# A nanobody against the protein component of ribonuclease P

The starting design is a nanobody modelled against the protein component of bacterial ribonuclease P, which it meets mainly through CDR2 and one face of its framework. All structures and binding effects described here are inferred by computation, not observed in experiments.

Target sequence: MRFITSTREFQSIYQNYTKFSGNLFIYLIENNSSEEEFAVGIVTSKKVGKAVRRNKIKRRVKSFFRENRAQISAKGKMIIIAKPAAADADWQEIKKELHDFLEKIKTK

Starting nanobody: QVQLQESGGGLVQAGGSLRLSCAASGSLLAKSLIGWYRQAPGKQREFVAISWFELVHEAGSVKGRFTISRDNAKNTVYLQMNSLEPEDTAVYYCNVDGFLGNYWGQGTQVTVSA

The two are predicted to dock like this:
Amino acid sequence: MRFITSTREFQSIYQNYTKFSGNLFIYLIENNSSEEEFAVGIVTSKKVGKAVRRNKIKRRVKSFFRENRAQISAKGKMIIIAKPAAADADWQEIKKELHDFLEKIKTK
Amino acid sequence: QVQLQESGGGLVQAGGSLRLSCAASGSLLAKSLIGWYRQAPGKQREFVAISWFELVHEAGSVKGRFTISRDNAKNTVYLQMNSLEPEDTAVYYCNVDGFLGNYWGQGTQVTVSA
């Protein structure tokens, strides 16, 4: 498990992806990825709030994936885009949605 | 239900500019992922630009030259293309991916001559 920060990797995902939408986040999963590791990039819009709030959401999402890295069997690249609703969500709501999404992508 | 109509393509000399438009009907652009993609003859479709709200990501090959934008009141997506090069010659497709689904336009031809 690793985090994506490079423009080239973001571009690779935008090239060909499948979108899933939750209450708090949008998920763009790279189609036909050859990536053997689970790789995730995190994007926030100014609609989420000022920089402090955006950085808090990024930290929380990163913390979720670090805490759960041993349970992640998925491979490939994805981008998680924070919706404005994520700014008002508490930590338990964020964890529940991210957990439910990881369970959803395991089954297929 | 959702229809996308591109316009603004054509023939232009290298160094020139064009503005592509994509009129959407039946969709709310304000809450959609919007994008532009292009396909040159004999090549795979390639990513040009994507936007969600004020977030903008552009392909490295067009960064600084192309700008994606939207006018939510007119329900229209734009691609401003500056400093055009012959390698920008392609059919350009707009893409809108919102709660009603993922829709593609039919494309508009851009041809850049030396």
């Amino acid at each position: 498990m690793r985090f994506i920060t490079s423009t080239r990797e973001f571009q690779s995902i935008y090239q060909n992806y499948t979108k899933f939408s939750g209450n708090l986040f949008i998920y763009l999963i790279e189609n036909n990825s050859s990536e053997e590791e689970f790789a995730v990039g995190i994007v926030t819009s100014k609609k989420v709030g000022k920089a402090v709030r955006r950085n808090k959401i990024k930290r929380r999402v990163k913390s979720f994936f670090r805490e759960n890295r041993a349970q992640i069997s998925a491979k490939g690249k994805m981008i998680i885009i924070a919706k404005p609703a994520a700014a008002d969500a508490d930590w338990q709501e964020i964890k529940k949605e991210l957990h439910d999404f990881l369970e959803k992508i395991k089954t297929k | 239900q959702v229809q996308l109509q591109e316009s603004g393509g054509g023939l232009v000399q290298a160094g020139g500019s064009l503005r592509l438009s994509c009129a959407a009907s039946g969709s709310l652009l304000a809450k959609s992922l919007i994008g532009w993609y292009r396909q040159a003859p004999g090549k795979q479709r390639e990513f040009v630009a994507i936007s969600w709200f004020e977030l903008v990501h552009e392909a490295g090959s067009v960064k600084g030259r192309f700008t994606i934008s939207r006018d939510n009141a007119k329900n229209t997506v734009y691609l401003q293309m500056n400093s055009l090069e012959p390698e920008d010659t392609a059919v350009y497709y707009c893409n809108v991916d919102g709660f009603l689904g993922n829709y593609w336009g039919q494309g508009t031809q851009v041809t850049v001559s030396a």

Numbering is sequential along each chain, rather than by an antibody scheme. Binder framework residues Y37, R45, F47 and G60 meet the target helix bearing Q11, Y14 and Q15. CDR2 stretches from this helix across the target's strands to its S45, K46 and K47, while CDR1 and CDR3 meet target K19.

## CDR2 and the neighboring loops

The first mutant combines E54R and A59L. Binder E54 rests against target S45 and K46, hydrogen-bonding to the latter's backbone, while A59 grazes target Q11. The mutant is predicted to bind far worse, with no reliable pose. Repulsion between arginine and the nearby target lysines is one possible cause.

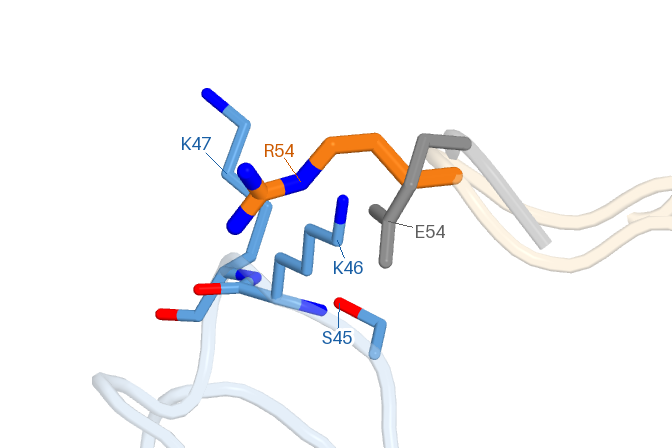
E54R is overlaid on the earlier pose near target S45, K46 and K47, with the old side chain gray, the new one orange and target residues blue. Throughout, dashed lines are the polar contacts of just the one model drawn; some don't hold up in repeat predictions, and the text doesn't count them.

Next come W52V and L55S. Binder W52 covers target I26 and I81 through P84, and L55 touches target V43. Predicted binding is about unchanged, so the starting design remains the current lead. V52 contacts target Y14 and I81, and S55 hydrogen-bonds to the target's T44 backbone, perhaps offsetting lost packing.

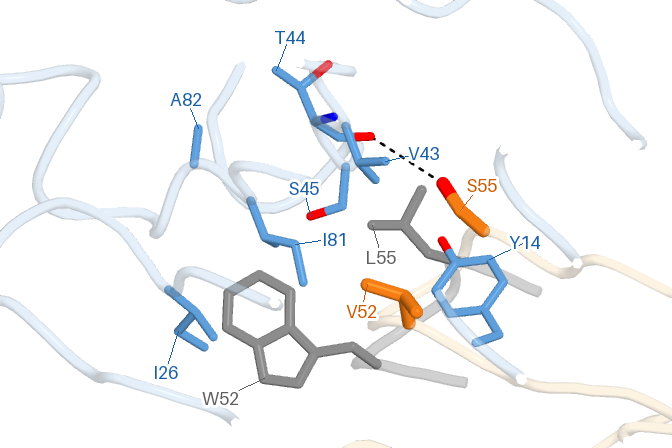
W52V and L55S are shown with target Y14, I26, V43, T44 and I81.

W52Q alters the same tryptophan, while H57Y replaces a histidine hydrogen-bonded to target Y14. Together they are predicted to destabilize the complex. Y57 reaches target T7, F10, Q11 and Y14, but Q52 keeps only target I26, and binder D97 loses its salt bridge. These losses may outweigh the gain.

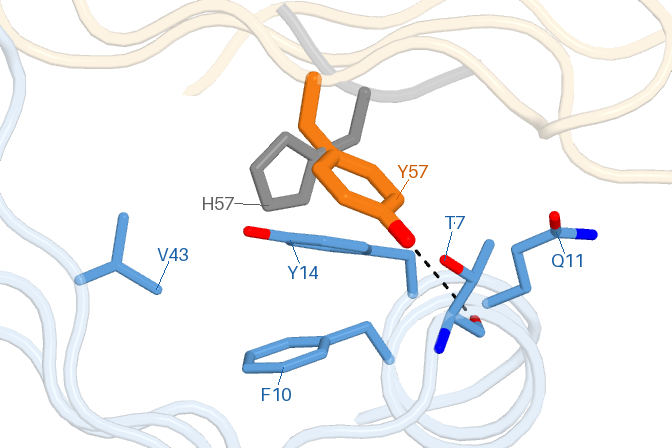
H57Y is shown beside target T7, F10, Q11 and Y14.

L33H changes the CDR1 leucine lying against target K19, and A59S changes the alanine near target Q11. Much worse binding is predicted, and the nanobody cannot be placed confidently. Histidine may suit the lysine's hydrocarbon stem less well than leucine does.

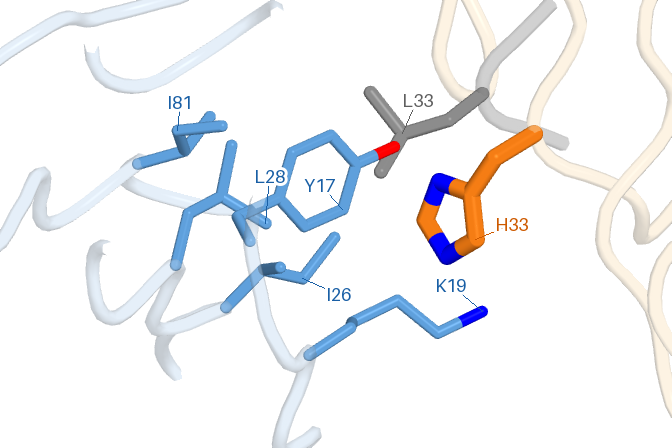
L33H appears among target Y17, K19 and L28.

E54N removes the charge beside target K46, while D97E lengthens the side chain salt-bridged to target K19. This pair is predicted to destabilize the complex greatly. Without a dependable pose, contacts cannot tell us why.

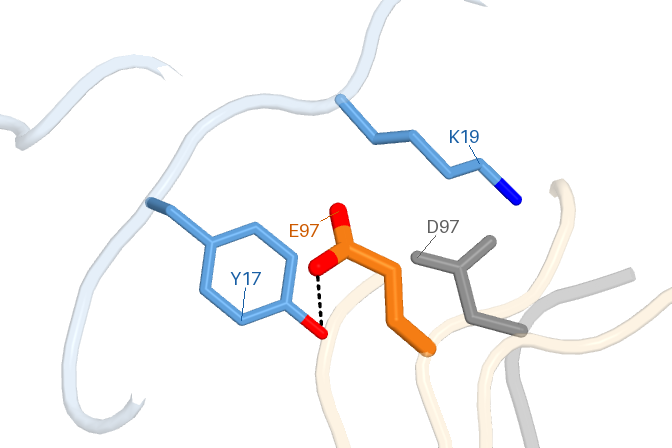
D97E is drawn with target Y17 and K19.

I50W enlarges a residue set against target Y14 and Y17, and F53D replaces a ring touching target K47 and P84. The mutant is predicted to bind far worse. Its placement is uncertain, though tryptophan could crowd the two tyrosines.

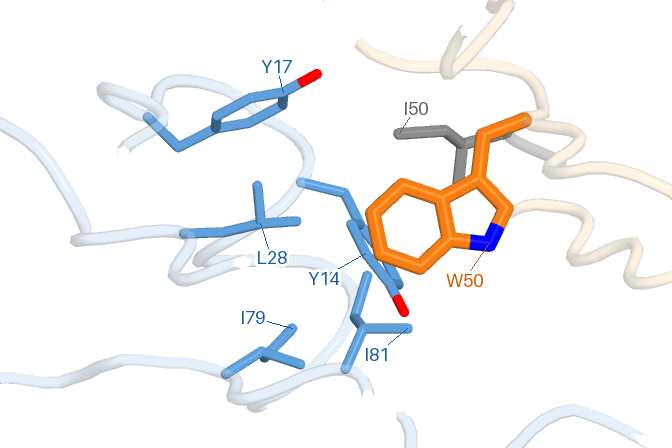
I50W is overlaid on the earlier pose near target Y14, Y17 and L28.

F53D is now paired with W52Y, which changes the ring covering target I26 and I81 through P84. This mutant is predicted to bind better and becomes the current lead. Y52 contacts target I26 and K83, and D53 forms a salt bridge with target K47. Either could help, and the result suggests that I50W contributed to the preceding loss.

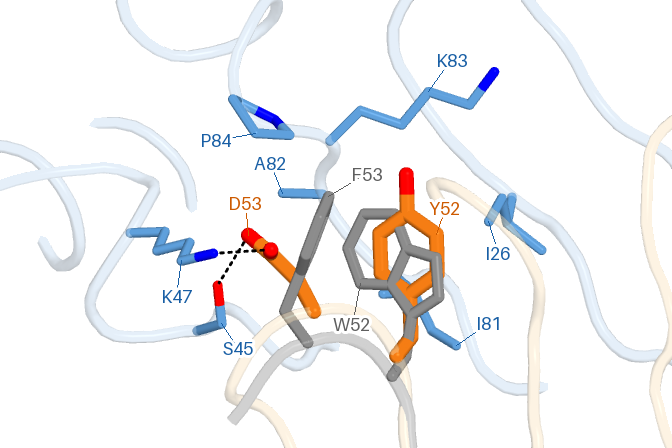
W52Y and F53D are shown with target I26, K47, K83 and P84.

## The target helix and the adjoining strands

L55Y replaces a leucine now touching target V43, S45 and I81, while H57F replaces the histidine contacting target Y14 and V43. The pair is predicted to stabilize the complex greatly, and both mutations carry forward. Y55 takes over hydrogen bonding to target Y14 and still touches V43 and S45; F57 lies along target T7, F10, Q11 and Y14. The likely benefit is broader coverage of the helix while Y14 keeps a polar partner.

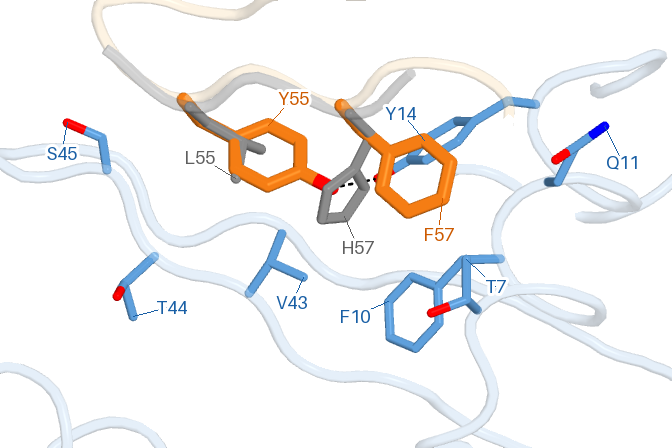
L55Y and H57F appear with target T7, F10, Q11, Y14 and V43.

In the current lead, E54 touches target K47 and A59 only brushes target Q11. With E54W and A59T, the nanobody is predicted to bind worse. W54 still touches K47 and T59 hydrogen-bonds to Q11, but binder F47 loses its Q11 contact. That loss, or removing an acid near lysines, may be responsible.

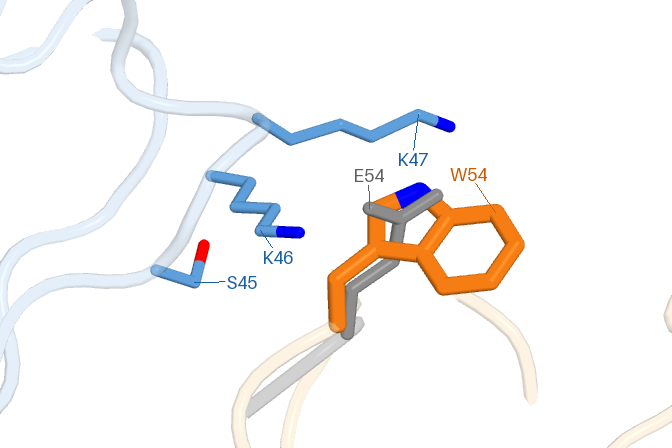
E54W is drawn beside target S45, K46 and K47.

Y52F removes the hydroxyl from the ring on target I26, I81 and K83, and Y55G removes the side chain bonded to target Y14. These mutations are predicted to destabilize the complex. F52 meets target I26, S45 and I81, whereas G55 makes no lasting contact, so the missing ring seems the likelier cause.

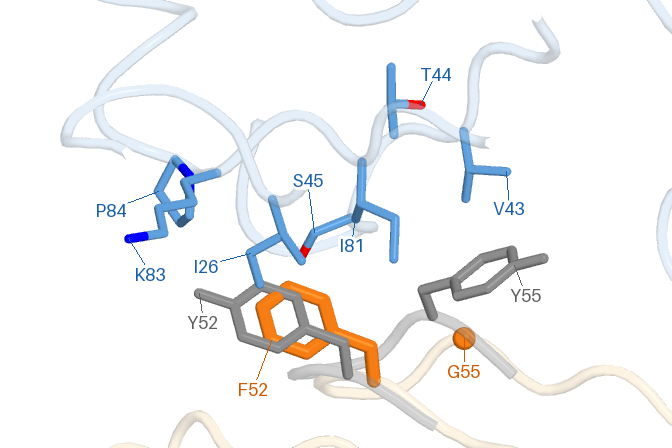
Y52F and Y55G are shown with target I26, V43, S45 and I81.

I50A trims the residue against target Y14 and Y17, while F57L replaces the ring along the target helix. Predicted binding is much worse. A50 no longer reaches target Y17, L57 misses target T7, and binder F47 stops packing against target Q15. Smaller side chains probably fill this space poorly.

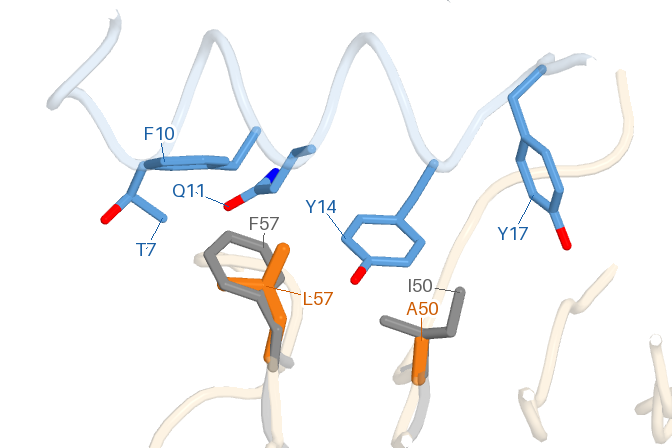
I50A and F57L appear beside target T7, F10, Y14 and Y17.

Y52R and Y55T replace the rings on target I26, I81 and K83 and on target Y14, V43 and S45, respectively. Strong destabilization is predicted, and no convincing pose emerges. Lost packing and a positive charge near K83 are plausible reasons.

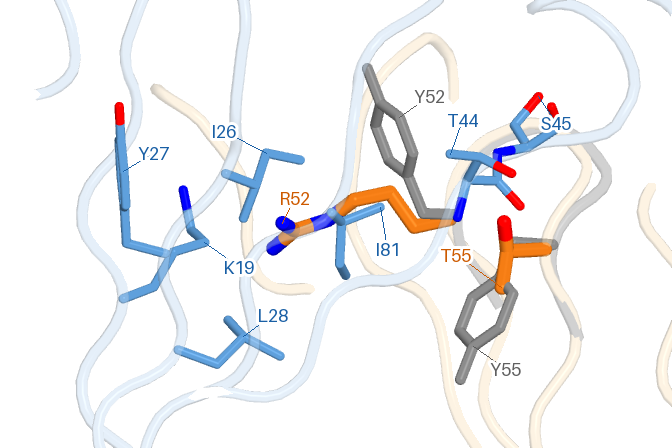
Y52R and Y55T are overlaid on the earlier pose near target I26, S45 and I81.

F57I puts a branched side chain where phenylalanine lines the target helix, and N95S changes a CDR3 residue that scarcely reaches target Y17. The mutant is predicted to bind far worse. Its contacts are unresolved, but the outcome, like that with F57L, fits a preference for a ring at 57.

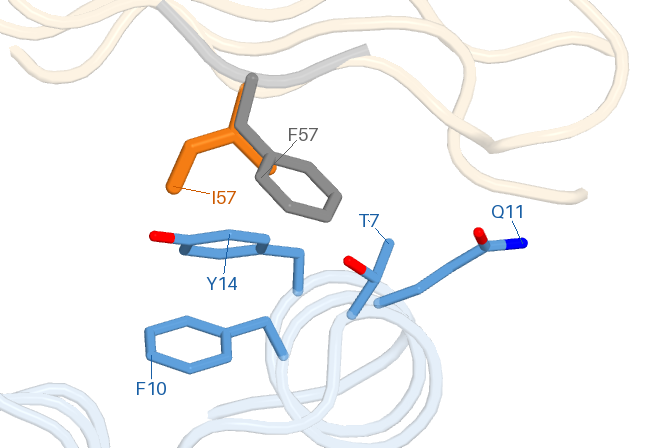
F57I is overlaid on the earlier pose beside target T7, F10, Q11 and Y14.

## Around the target's lysines

D53F restores phenylalanine in place of an aspartate that hydrogen-bonds to target S45 and forms a salt bridge with K47. Alongside it, E54D shortens an acid touching target K47. The mutant is predicted to bind better and becomes the current lead. F53 lies against target K47 and P84, while D54 touches target S45 and K46 and hydrogen-bonds to the K46 backbone. This arrangement may more than repay the lost salt bridge.

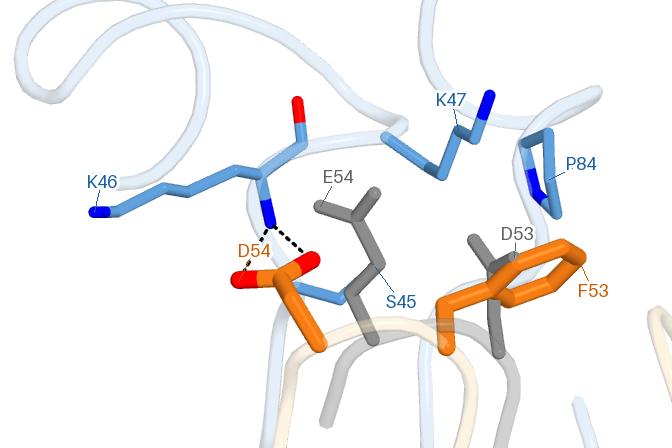
D53F and E54D are shown with target S45, K46, K47 and P84.

Y52F, at the ring on target I26, I81 and K83, is now combined with Y55I, at the ring on target Y14 and V43. The combination is predicted to destabilize the complex. F52 keeps the same partners, while I55 touches target V43, T44 and S45 but leaves Y14. Losing the packing and hydrogen bond there is the likelier explanation.

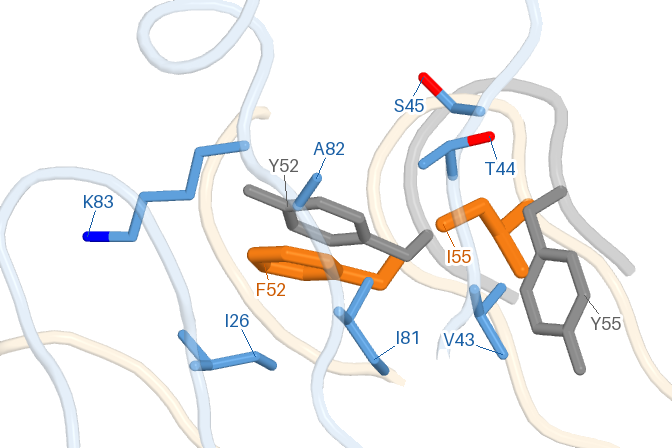
Y52F and Y55I appear with target I26, V43, T44, I81 and K83.

F53D removes the ring from target K47 and P84, and G98K adds a side chain where the binder backbone hydrogen-bonds to target K19. Worse binding is predicted. D53 merely skims P84 and forms no salt bridge, while K98 retains the backbone bond. Lost packing or repulsion between the lysines could account for this.

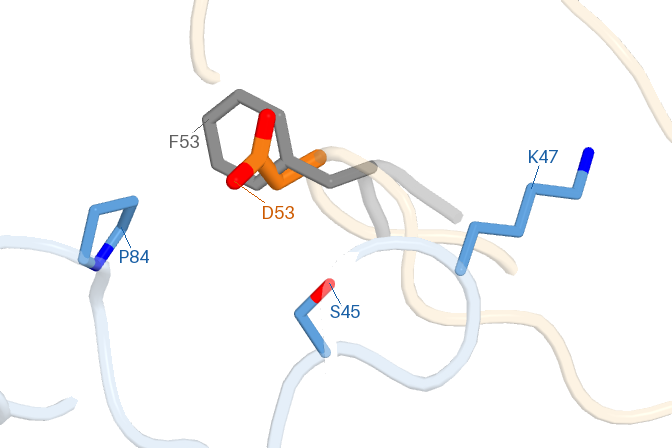
F53D is drawn near target S45, K47 and P84.

D54Y and G98Y replace residues hydrogen-bonded to target K46 and K19, respectively. This mutant is predicted to bind worse. Y54 rests against target K46 and K47, Y98 hardly meets K19, and both hydrogen bonds disappear. The added bulk apparently does not compensate.

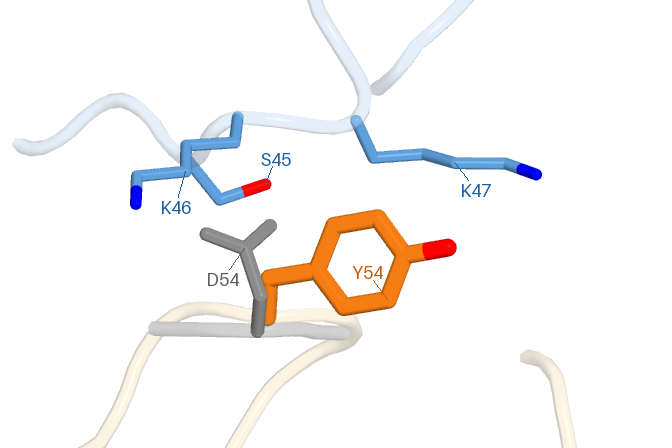
D54Y is shown beside target S45, K46 and K47.

## The interface as a whole

The best design carries W52Y, E54D, L55Y and H57F, with position 53 back at phenylalanine. It is predicted to bind far better than the starting design, and its interface is modelled with confidence.

Final nanobody: QVQLQESGGGLVQAGGSLRLSCAASGSLLAKSLIGWYRQAPGKQREFVAISYFDYVFEAGSVKGRFTISRDNAKNTVYLQMNSLEPEDTAVYYCNVDGFLGNYWGQGTQVTVSA

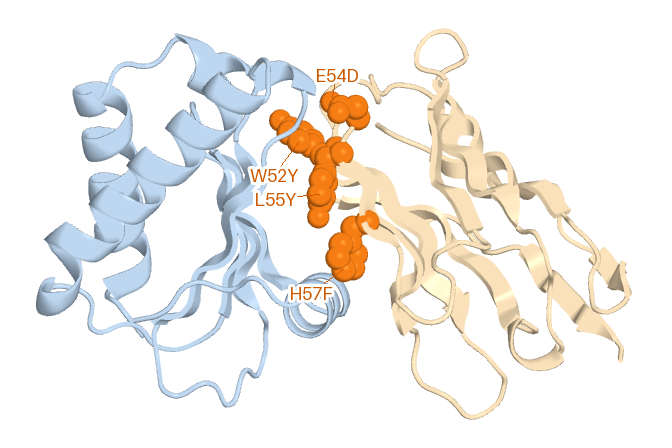
The final complex is shown with the target pale blue, the binder pale orange and the side chains that differ from the start as orange spheres.

Because the mutations come in pairs, preferences at single positions remain inferences. The predictions favor an aromatic CDR2: Y52 over target I26, I81 and K83, F53 against target K47 and P84, Y55 hydrogen-bonded to target Y14, and F57 along the target helix. Aspartate at 53 appears workable when it pairs with K47. At 54, the predictions favor a short acid that reaches the target's K46 backbone.

They also favor retaining the framework contacts, hydrophobic binder residues L33 and I50, and binder D97 and G98 beside target K19. They disfavor positive charges near the target's lysines, bulky rings at 54 or 98, large size changes at 50, and nonaromatic replacements for Y55 or F57.